Substitutions in a minibinder directed at a Leptospiraceae response regulator

Target sequence: MNAIICEDHKADAARLHRILESGGFHVVATFENGRQMMDWLLKHPNEAEIVFLDIIMPVLDGYAAFWEIREYKLNVRVVFVSVENSQSVIASVLKLGAQSYITKPFERESVLEHVNKAIKLPLPVWK

Starting binder sequence: DRLRRFVRRHVRETYEEMEREGLVERLTMAQLYRELVRRARARIERARGAPVNRRRLQLLLAASFESVAELQ

Backbone model:
């Protein structure tokens, strides 16, 4: 299954990359902000099946990028990866169709558990 | 909790101003969120006279936007 990572903290991106590859996912691209990710997704609409998206990023933050994914109706699952200190944000993005939410700091077992549950869900129908 | 309520109040007021300006009808949700965050952050920083932790403020703004915008 093809995955992309959108995370500006390089150590977290690298660790997530290693975890996902160890779980049988193929990371096809990594981006440091939401604008880079959205530009890529619009040019490669069927090359990624799941996005790992941080909320706090420069240029275009993860929440804004999530709204763009929804508005362009992109056929991609969204899993957020962020610090766990905002239960209202977690509830909000899940209501809006994010497939899962992973808290930082994260561990291999937790990441793979969330991801394996997320891929069993149907592709989102945005709006 | 005091900060959360303070932020939500400013987000609501900002959203209402943008609604009166016709922006809610004109902008995409991504554009609306970004503009609301820009305005609300400025209001909050003026009102407190000191910076708020940017990471925490960003999360509180995102949470407040969903609540205020009634987006479902």
């Amino acid at each position: 299954m093809n995955a992309i990572i959108c995370e500006d903290h390089k150590a977290d991106a690298a660790r997530l990359h290693r975890i996902l590859e160890s779980g049988g996912f193929h990371v096809v691209a990594t981006f440091e902000n939401g604008r880079q990710m959205m530009d890529w997704l619009l040019k490669h609409p069927n090359e990624a099946e799941i996005v790992f998206l941080d909320i706090i990023m420069p240029v275009l933050d993860g929440y804004a990028a999530f709204w763009e994914i929804r508005e362009y109706k992109l056929n991609v699952r969204v899993v957020f990866v962020s610090v766990e200190n905002s239960q209202s944000v977690i509830a909000s993005v899940l209501k809006l169709g994010a497939q899962s939410y992973i808290t930082k700091p994260f561990e291999r077992e937790s990441v793979l558990e969330h991801v394996n549950k997320a891929i069993k869900l149907p592709l989102p129908v945005w709006k | 909790d005091r900060l959360r309520r303070f932020v939500r109040r400013h987000v609501r007021e900002t959203y209402e101003e943008m609604e009166r300006e016709g922006l809610v009808e004109r902008l995409t949700m991504a554009q609306l969120y970004r503009e609301l965050v820009r305005r609300a952050r400025a209001r909050i920083e003026r009102a407190r006279g000191a910076p708020v932790n940017r990471r925490r403020l960003q999360l509180l703004l995102a949470a407040s936007f969903e609540s205020v915008a009634e987006l479902q």

The target was a response regulator, or possibly one domain of it, from a Leptospiraceae bacterium. The site comprised helical residues, including Tyr63, Trp67, Glu71, Ser92 and Leu96, and loop residues, including Ile56, Asp61 and Glu84. All structures and outcomes were computed, and none was checked by experiment. Each variant of the 72-residue helical binder was made from, and compared with, the best design so far, called the incumbent. The first incumbent, the starting design, could not be placed reliably on the target.

1. With methionine in place of Phe65 and arginine in place of Glu66, both in the binder's third helix, the variant ranked lower. Neither it nor the incumbent had a dependable binding geometry, so contacts could not explain the difference. The starting design was kept.

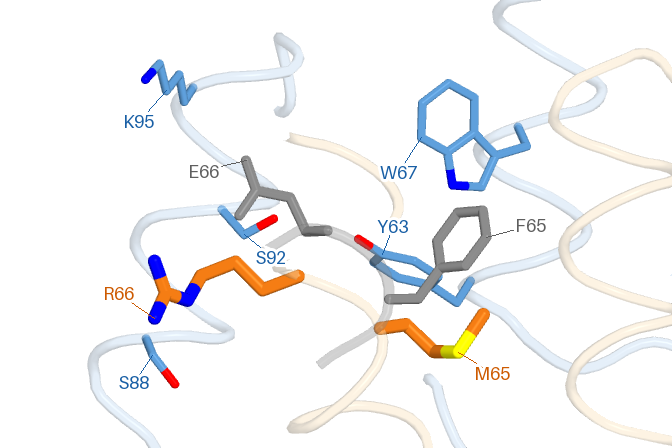
Binder Met65 and Arg66 near target Tyr63, Trp67 and Ser92, with old side chains gray, new ones orange and target residues blue. Throughout, dashed lines are the polar contacts of just the one model drawn; the description keeps to bonds found in a majority of the models.

2. Valine in place of Leu36, in the second helix, and threonine in place of Glu66 gave a better predicted binder. A defined interface emerged, with Thr66 hydrogen-bonded to target Tyr63 and resting against target Ser92. A short hydroxyl-bearing side chain plausibly suited these neighbors, although Val36, which made no consistent target contact, could have helped indirectly. Both substitutions were carried forward.

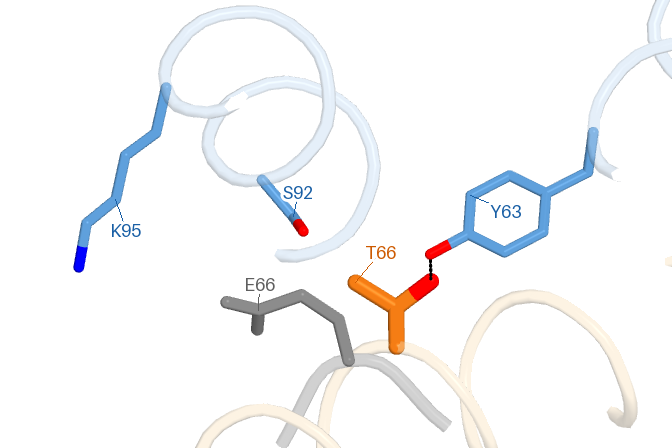
Threonine in place of binder Glu66, with target Tyr63, Ser92 and Lys95.

3. Phenylalanine in place of Ala63 and tyrosine in place of Phe65 left predicted binding about the same. Phe63 lay against target Val89, which alanine had only grazed, but Tyr65 merely brushed target Tyr63 and Trp67, whereas Phe65 had sat firmly against the former. Gains and losses may have canceled, and the incumbent stayed.

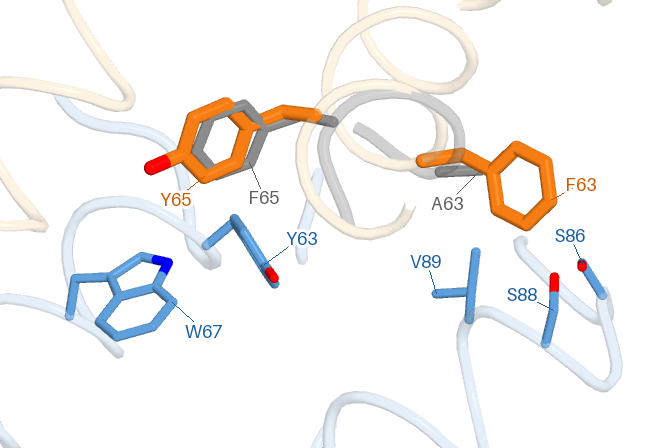
Binder Phe63 and Tyr65, with target Tyr63, Trp67 and Val89.

4. A variant with isoleucine in place of Met29 and histidine in place of Ala30 was predicted to bind far worse. In the incumbent, these second-helix residues made backbone hydrogen bonds to target Glu71, and Met29 leaned on target Trp67. The variant had no reliable placement and was discarded. Branching at 29 or bulk at 30 may have hindered the helix's close approach.

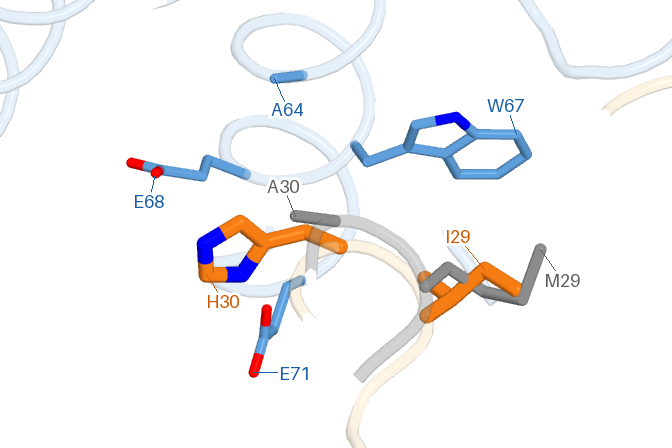
Binder Ile29 and His30, with target Trp67, Glu68 and Glu71.

5. With phenylalanine in place of Tyr15 and alanine in place of Leu59, the modelled interaction got stronger. Position 15, in the first helix, had no lasting target contact in either form. In the third helix, Ala59 gave up most of leucine's contact with target Ile56 and Glu84, while binder Arg55 gained a hydrogen bond to the backbone of that Ile56. Leucine may have been a poor neighbor for the charged glutamate, but the two substitutions were not separated. Both entered the incumbent.

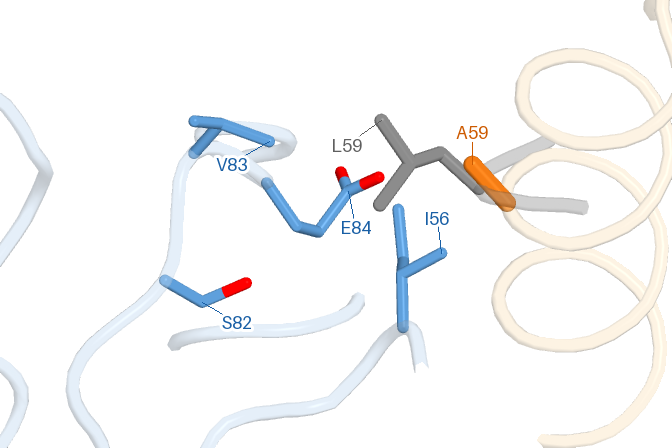
Alanine in place of binder Leu59, with target Ile56, Val83 and Glu84.

6. Alanine in place of Glu13 made no appreciable difference to the ranking. Neither side chain at this first-helix position engaged the target consistently, and the incumbent was retained.

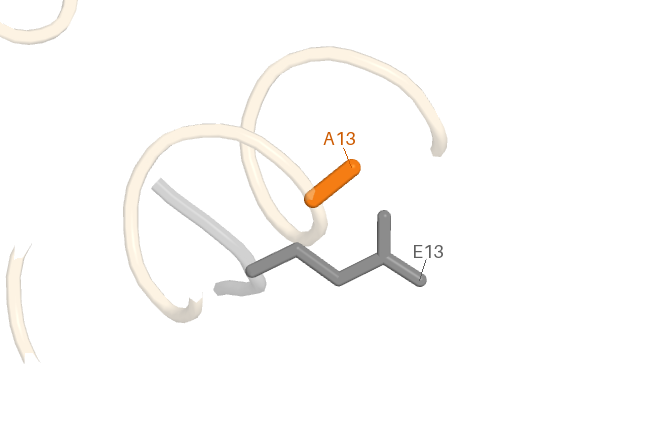
Alanine in place of binder Glu13, with no target residue near enough to be drawn.

7. Methionine in place of Phe65, this time alone, produced a poorer predicted binder. Phe65 had rested against target Tyr63, and without it the binder could no longer be positioned with confidence. A flexible chain apparently could not replace the broad, rigid face of an aromatic ring. Phe65 was kept.

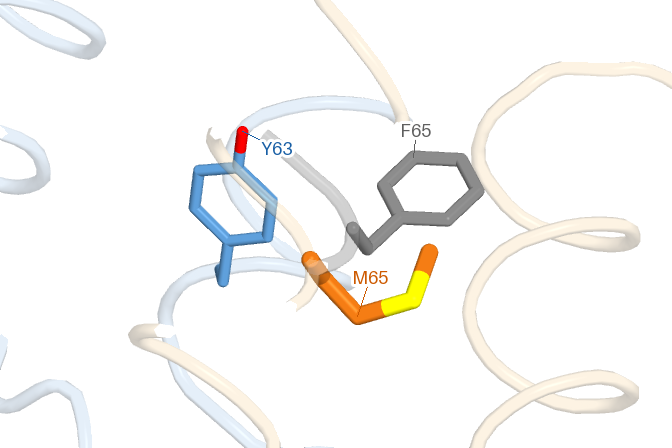
Methionine in place of binder Phe65, with target Tyr63.

8. Isoleucine in place of Arg55 and asparagine in place of Thr66 weakened predicted binding. Ile55 touched target Val83 but lacked arginine's hydrogen bond to the target Ile56 backbone, as expected of a hydrocarbon side chain. Asn66 hydrogen-bonded to target Ser92 but lost threonine's snug contact with that residue and target Tyr63. Binder Phe65 also slipped off that tyrosine. Either substitution could have been responsible, and neither was adopted.

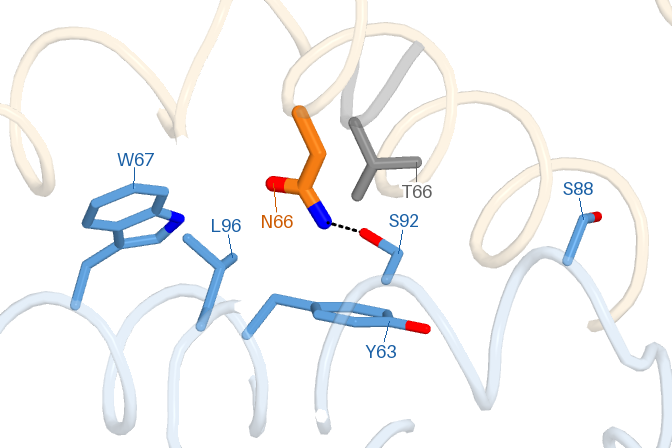
Asparagine in place of binder Thr66, with target Tyr63, Trp67 and Ser92.

9. The variant with threonine in place of Arg34 and valine in place of Ala59 ranked lower. Arg34, in the second helix, had lain along target Leu60 and Ala64, despite the nearby positive charge of target Arg35. The shorter threonine scarcely reached that alanine. Val59 restored contact with target Ile56 and Glu84, but the Arg55 backbone-directed hydrogen bond and the Phe65 contact with target Tyr63 disappeared. These losses probably outweighed any relief of charge repulsion, and the incumbent stood.

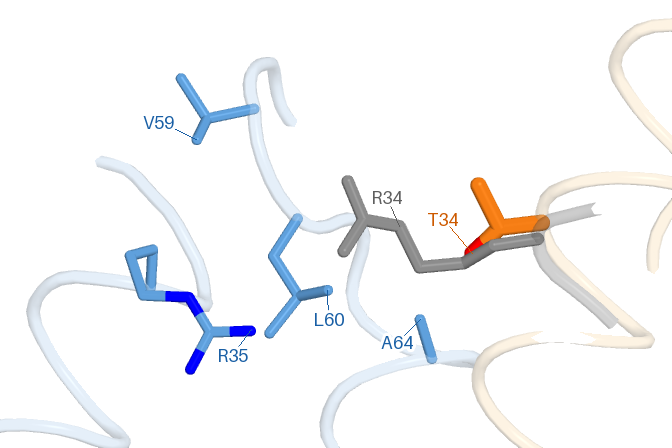
Threonine in place of binder Arg34, with target Arg35, Leu60 and Ala64.

10. With phenylalanine in place of Tyr33 and alanine in place of Glu70, the binder was predicted to bind worse. Tyr33, in the second helix, had hydrogen-bonded to target Asp61 while contacting it and target Tyr63 and Ala64. Glu70, in the third helix, had only skimmed target Lys95. The variant lacked a trustworthy placement and was dropped. Removal of the tyrosine hydroxyl was the likelier cause, though it was not tested alone.

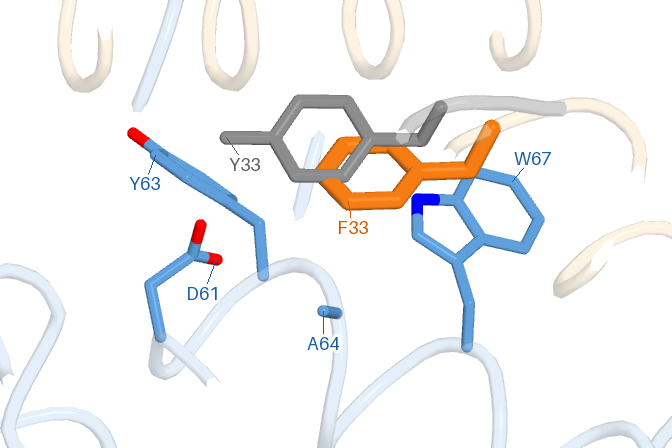
Phenylalanine in place of binder Tyr33, with target Asp61, Tyr63 and Ala64.

11. Tryptophan in place of Tyr33 and aspartate in place of Glu70 made the modelled interaction weaker. Trp33 kept a hydrogen bond to target Asp61, and Asp70 formed a salt bridge with target Lys95. However, the binder shifted, and its Arg55 and Gln58 lost hydrogen bonds to the backbone of target Ile56 and Met57. The larger ring may have preserved a local bond at the expense of the wider fit. The incumbent remained.

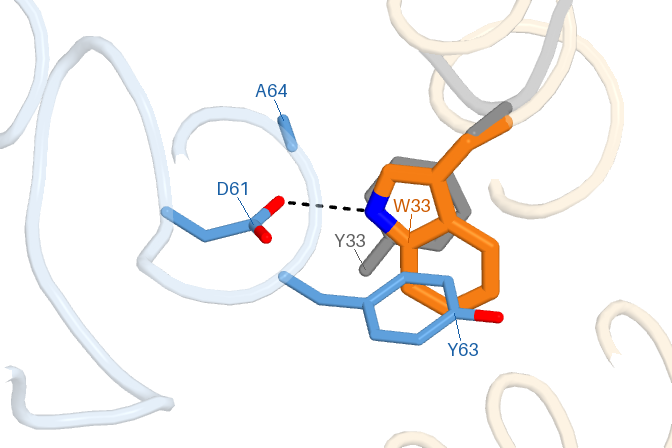
Tryptophan in place of binder Tyr33, with target Asp61, Tyr63 and Ala64.

12. Phenylalanine in place of Ala30 gave a far poorer predicted binder. Alanine's backbone had hydrogen-bonded to target Glu71, whereas the variant had no dependable position on the target. Together with the histidine of variant 4, this suggested that there was too little room for a ring here. Ala30 was retained.

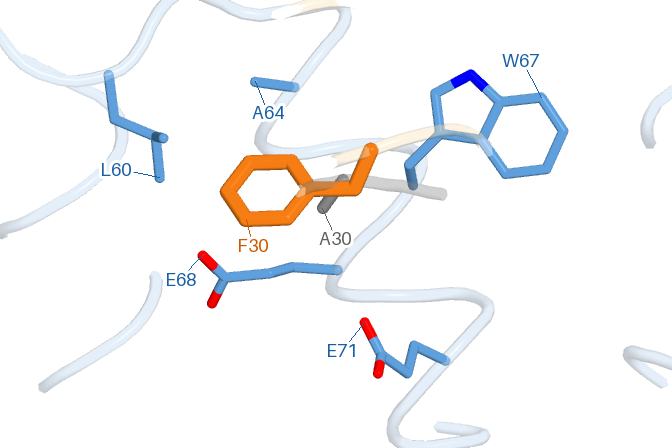
Phenylalanine in place of binder Ala30, with target Ala64, Trp67, Glu68 and Glu71.

13. Predicted binding was weaker with asparagine in place of Met29 and phenylalanine in place of Ala63. Asn29 preserved methionine's contacts with target Trp67 and Glu71, and Phe63 reached target Ile55, Glu84 and Val89, well beyond alanine's light contacts. Binder Arg55 again lost its hydrogen bond to target Ile56, but the contacts did not clearly explain the decline. Neither substitution was kept.

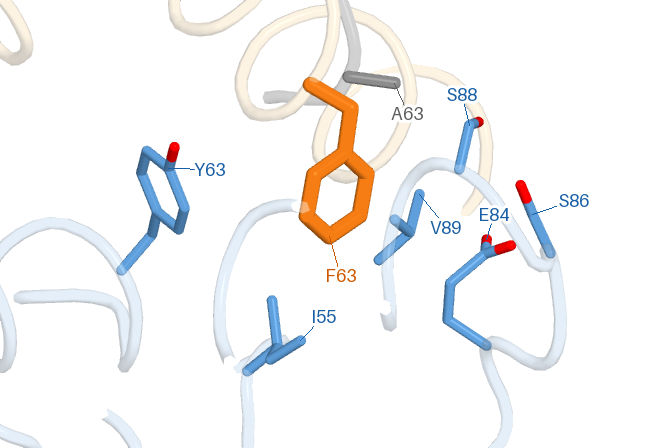
Phenylalanine in place of binder Ala63, with target Ile55, Glu84 and Val89.

14. Arginine in place of Ala59 was predicted to bind better. Where alanine had hardly met the target, arginine lay against target Ile56 and Glu84, formed a salt bridge with that glutamate and hydrogen-bonded to target Asn85. Leucine and valine had also filled this space, so the charged, hydrogen-bonding tip probably supplied the advantage. Arg59 joined the incumbent.

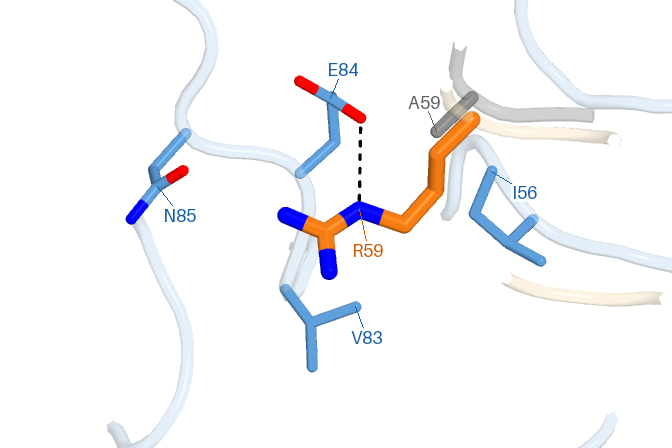
Arginine in place of binder Ala59, with target Ile56, Glu84 and Asn85.

15. With alanine in place of Glu13 and isoleucine in place of Ser67, the variant ranked far higher. Neither new residue contacted the target steadily, and Ser67 had only grazed target Ser88. Instead the binder shifted: Ala30 and Tyr33 settled against target Trp67, and Arg54 against target Ile56. The backbone bonds to target Glu71 were lost, as was a salt bridge between binder Arg55 and target Asp8. Because Ala13 had been neutral in variant 6, Ile67 was the likelier cause, perhaps through the seating of the third helix. Both were carried forward.

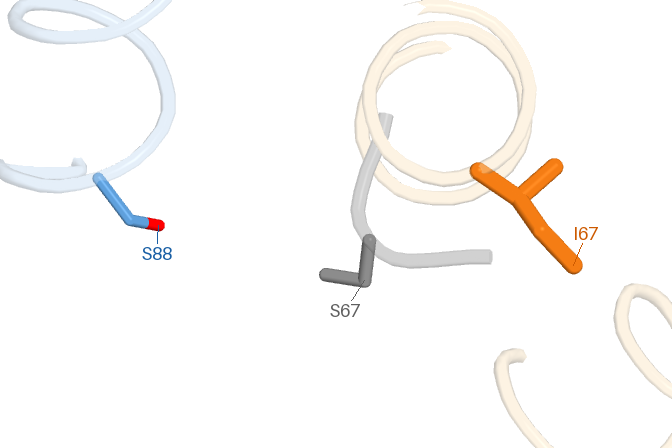
Isoleucine in place of binder Ser67, with target Ser88.

16. Asparagine in place of Ala62 and leucine in place of Ala69 made the modelled interaction much weaker. Like the alanines, both third-helix replacements touched the target only lightly, near its Tyr63. The binder moved, regaining the backbone bonds to target Glu71 but losing Thr28's contacts with that glutamate and Ala30's with target Trp67. The larger side chains may have pushed it from the preferred arrangement, and the variant was set aside.

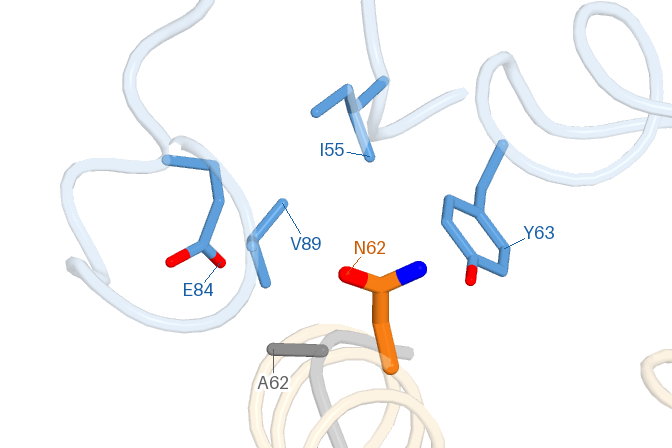
Asparagine in place of binder Ala62, with target Ile55, Tyr63, Glu84 and Val89.

Variant 15 was the best design overall. It carried Ala13, Phe15, Val36, Arg59, Thr66 and Ile67, had a confidently predicted interface and ranked far above the start.

Final binder sequence: DRLRRFVRRHVRATFEEMEREGLVERLTMAQLYREVVRRARARIERARGAPVNRRRLQRLLAASFTIVAELQ

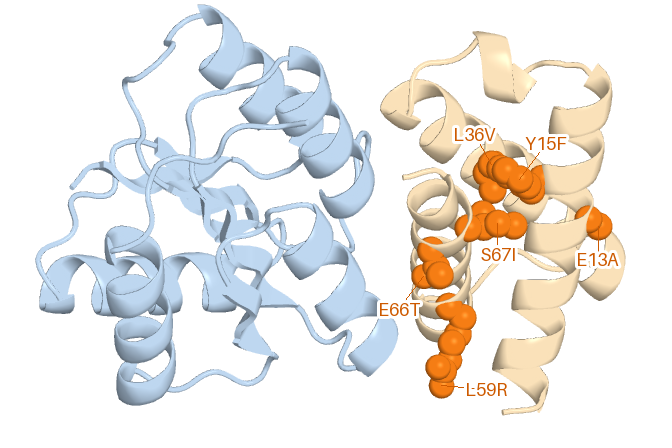
The final complex, with the target pale blue, the binder pale orange and side chains that differ from the start as orange spheres.

The predictions favored a binder that covered the aromatic patch formed by target Tyr63 and Trp67. Binder position 65 was best served by phenylalanine, which finally contacted both, along with target Phe66, Ser92, Val93 and Leu96. Position 33 suited tyrosine, whose ring met the same patch while it hydrogen-bonded to target Asp61. Binder Met29, Ala30, Leu61 and Val68 added nonpolar contact, and Arg34 lay over target Leu60 and Ala64. Polar residues lined the edges, with binder Thr28, Gln58 and Gln72 hydrogen-bonded to target Glu71, Glu84 and Arg70, respectively. Arginine at 59, threonine at 66 and isoleucine at 67 accompanied predicted gains, although none was a main contact in the final arrangement, and only arginine was tested alone.

The predictions disfavored a ring at binder position 30 and methionine at 65. Less certainly, since the substitutions came in pairs, they argued against replacing Tyr33, shortening Arg34 or enlarging Ala62 and Ala69. An added contact or salt bridge was no assurance of stronger predicted binding when the fit elsewhere suffered.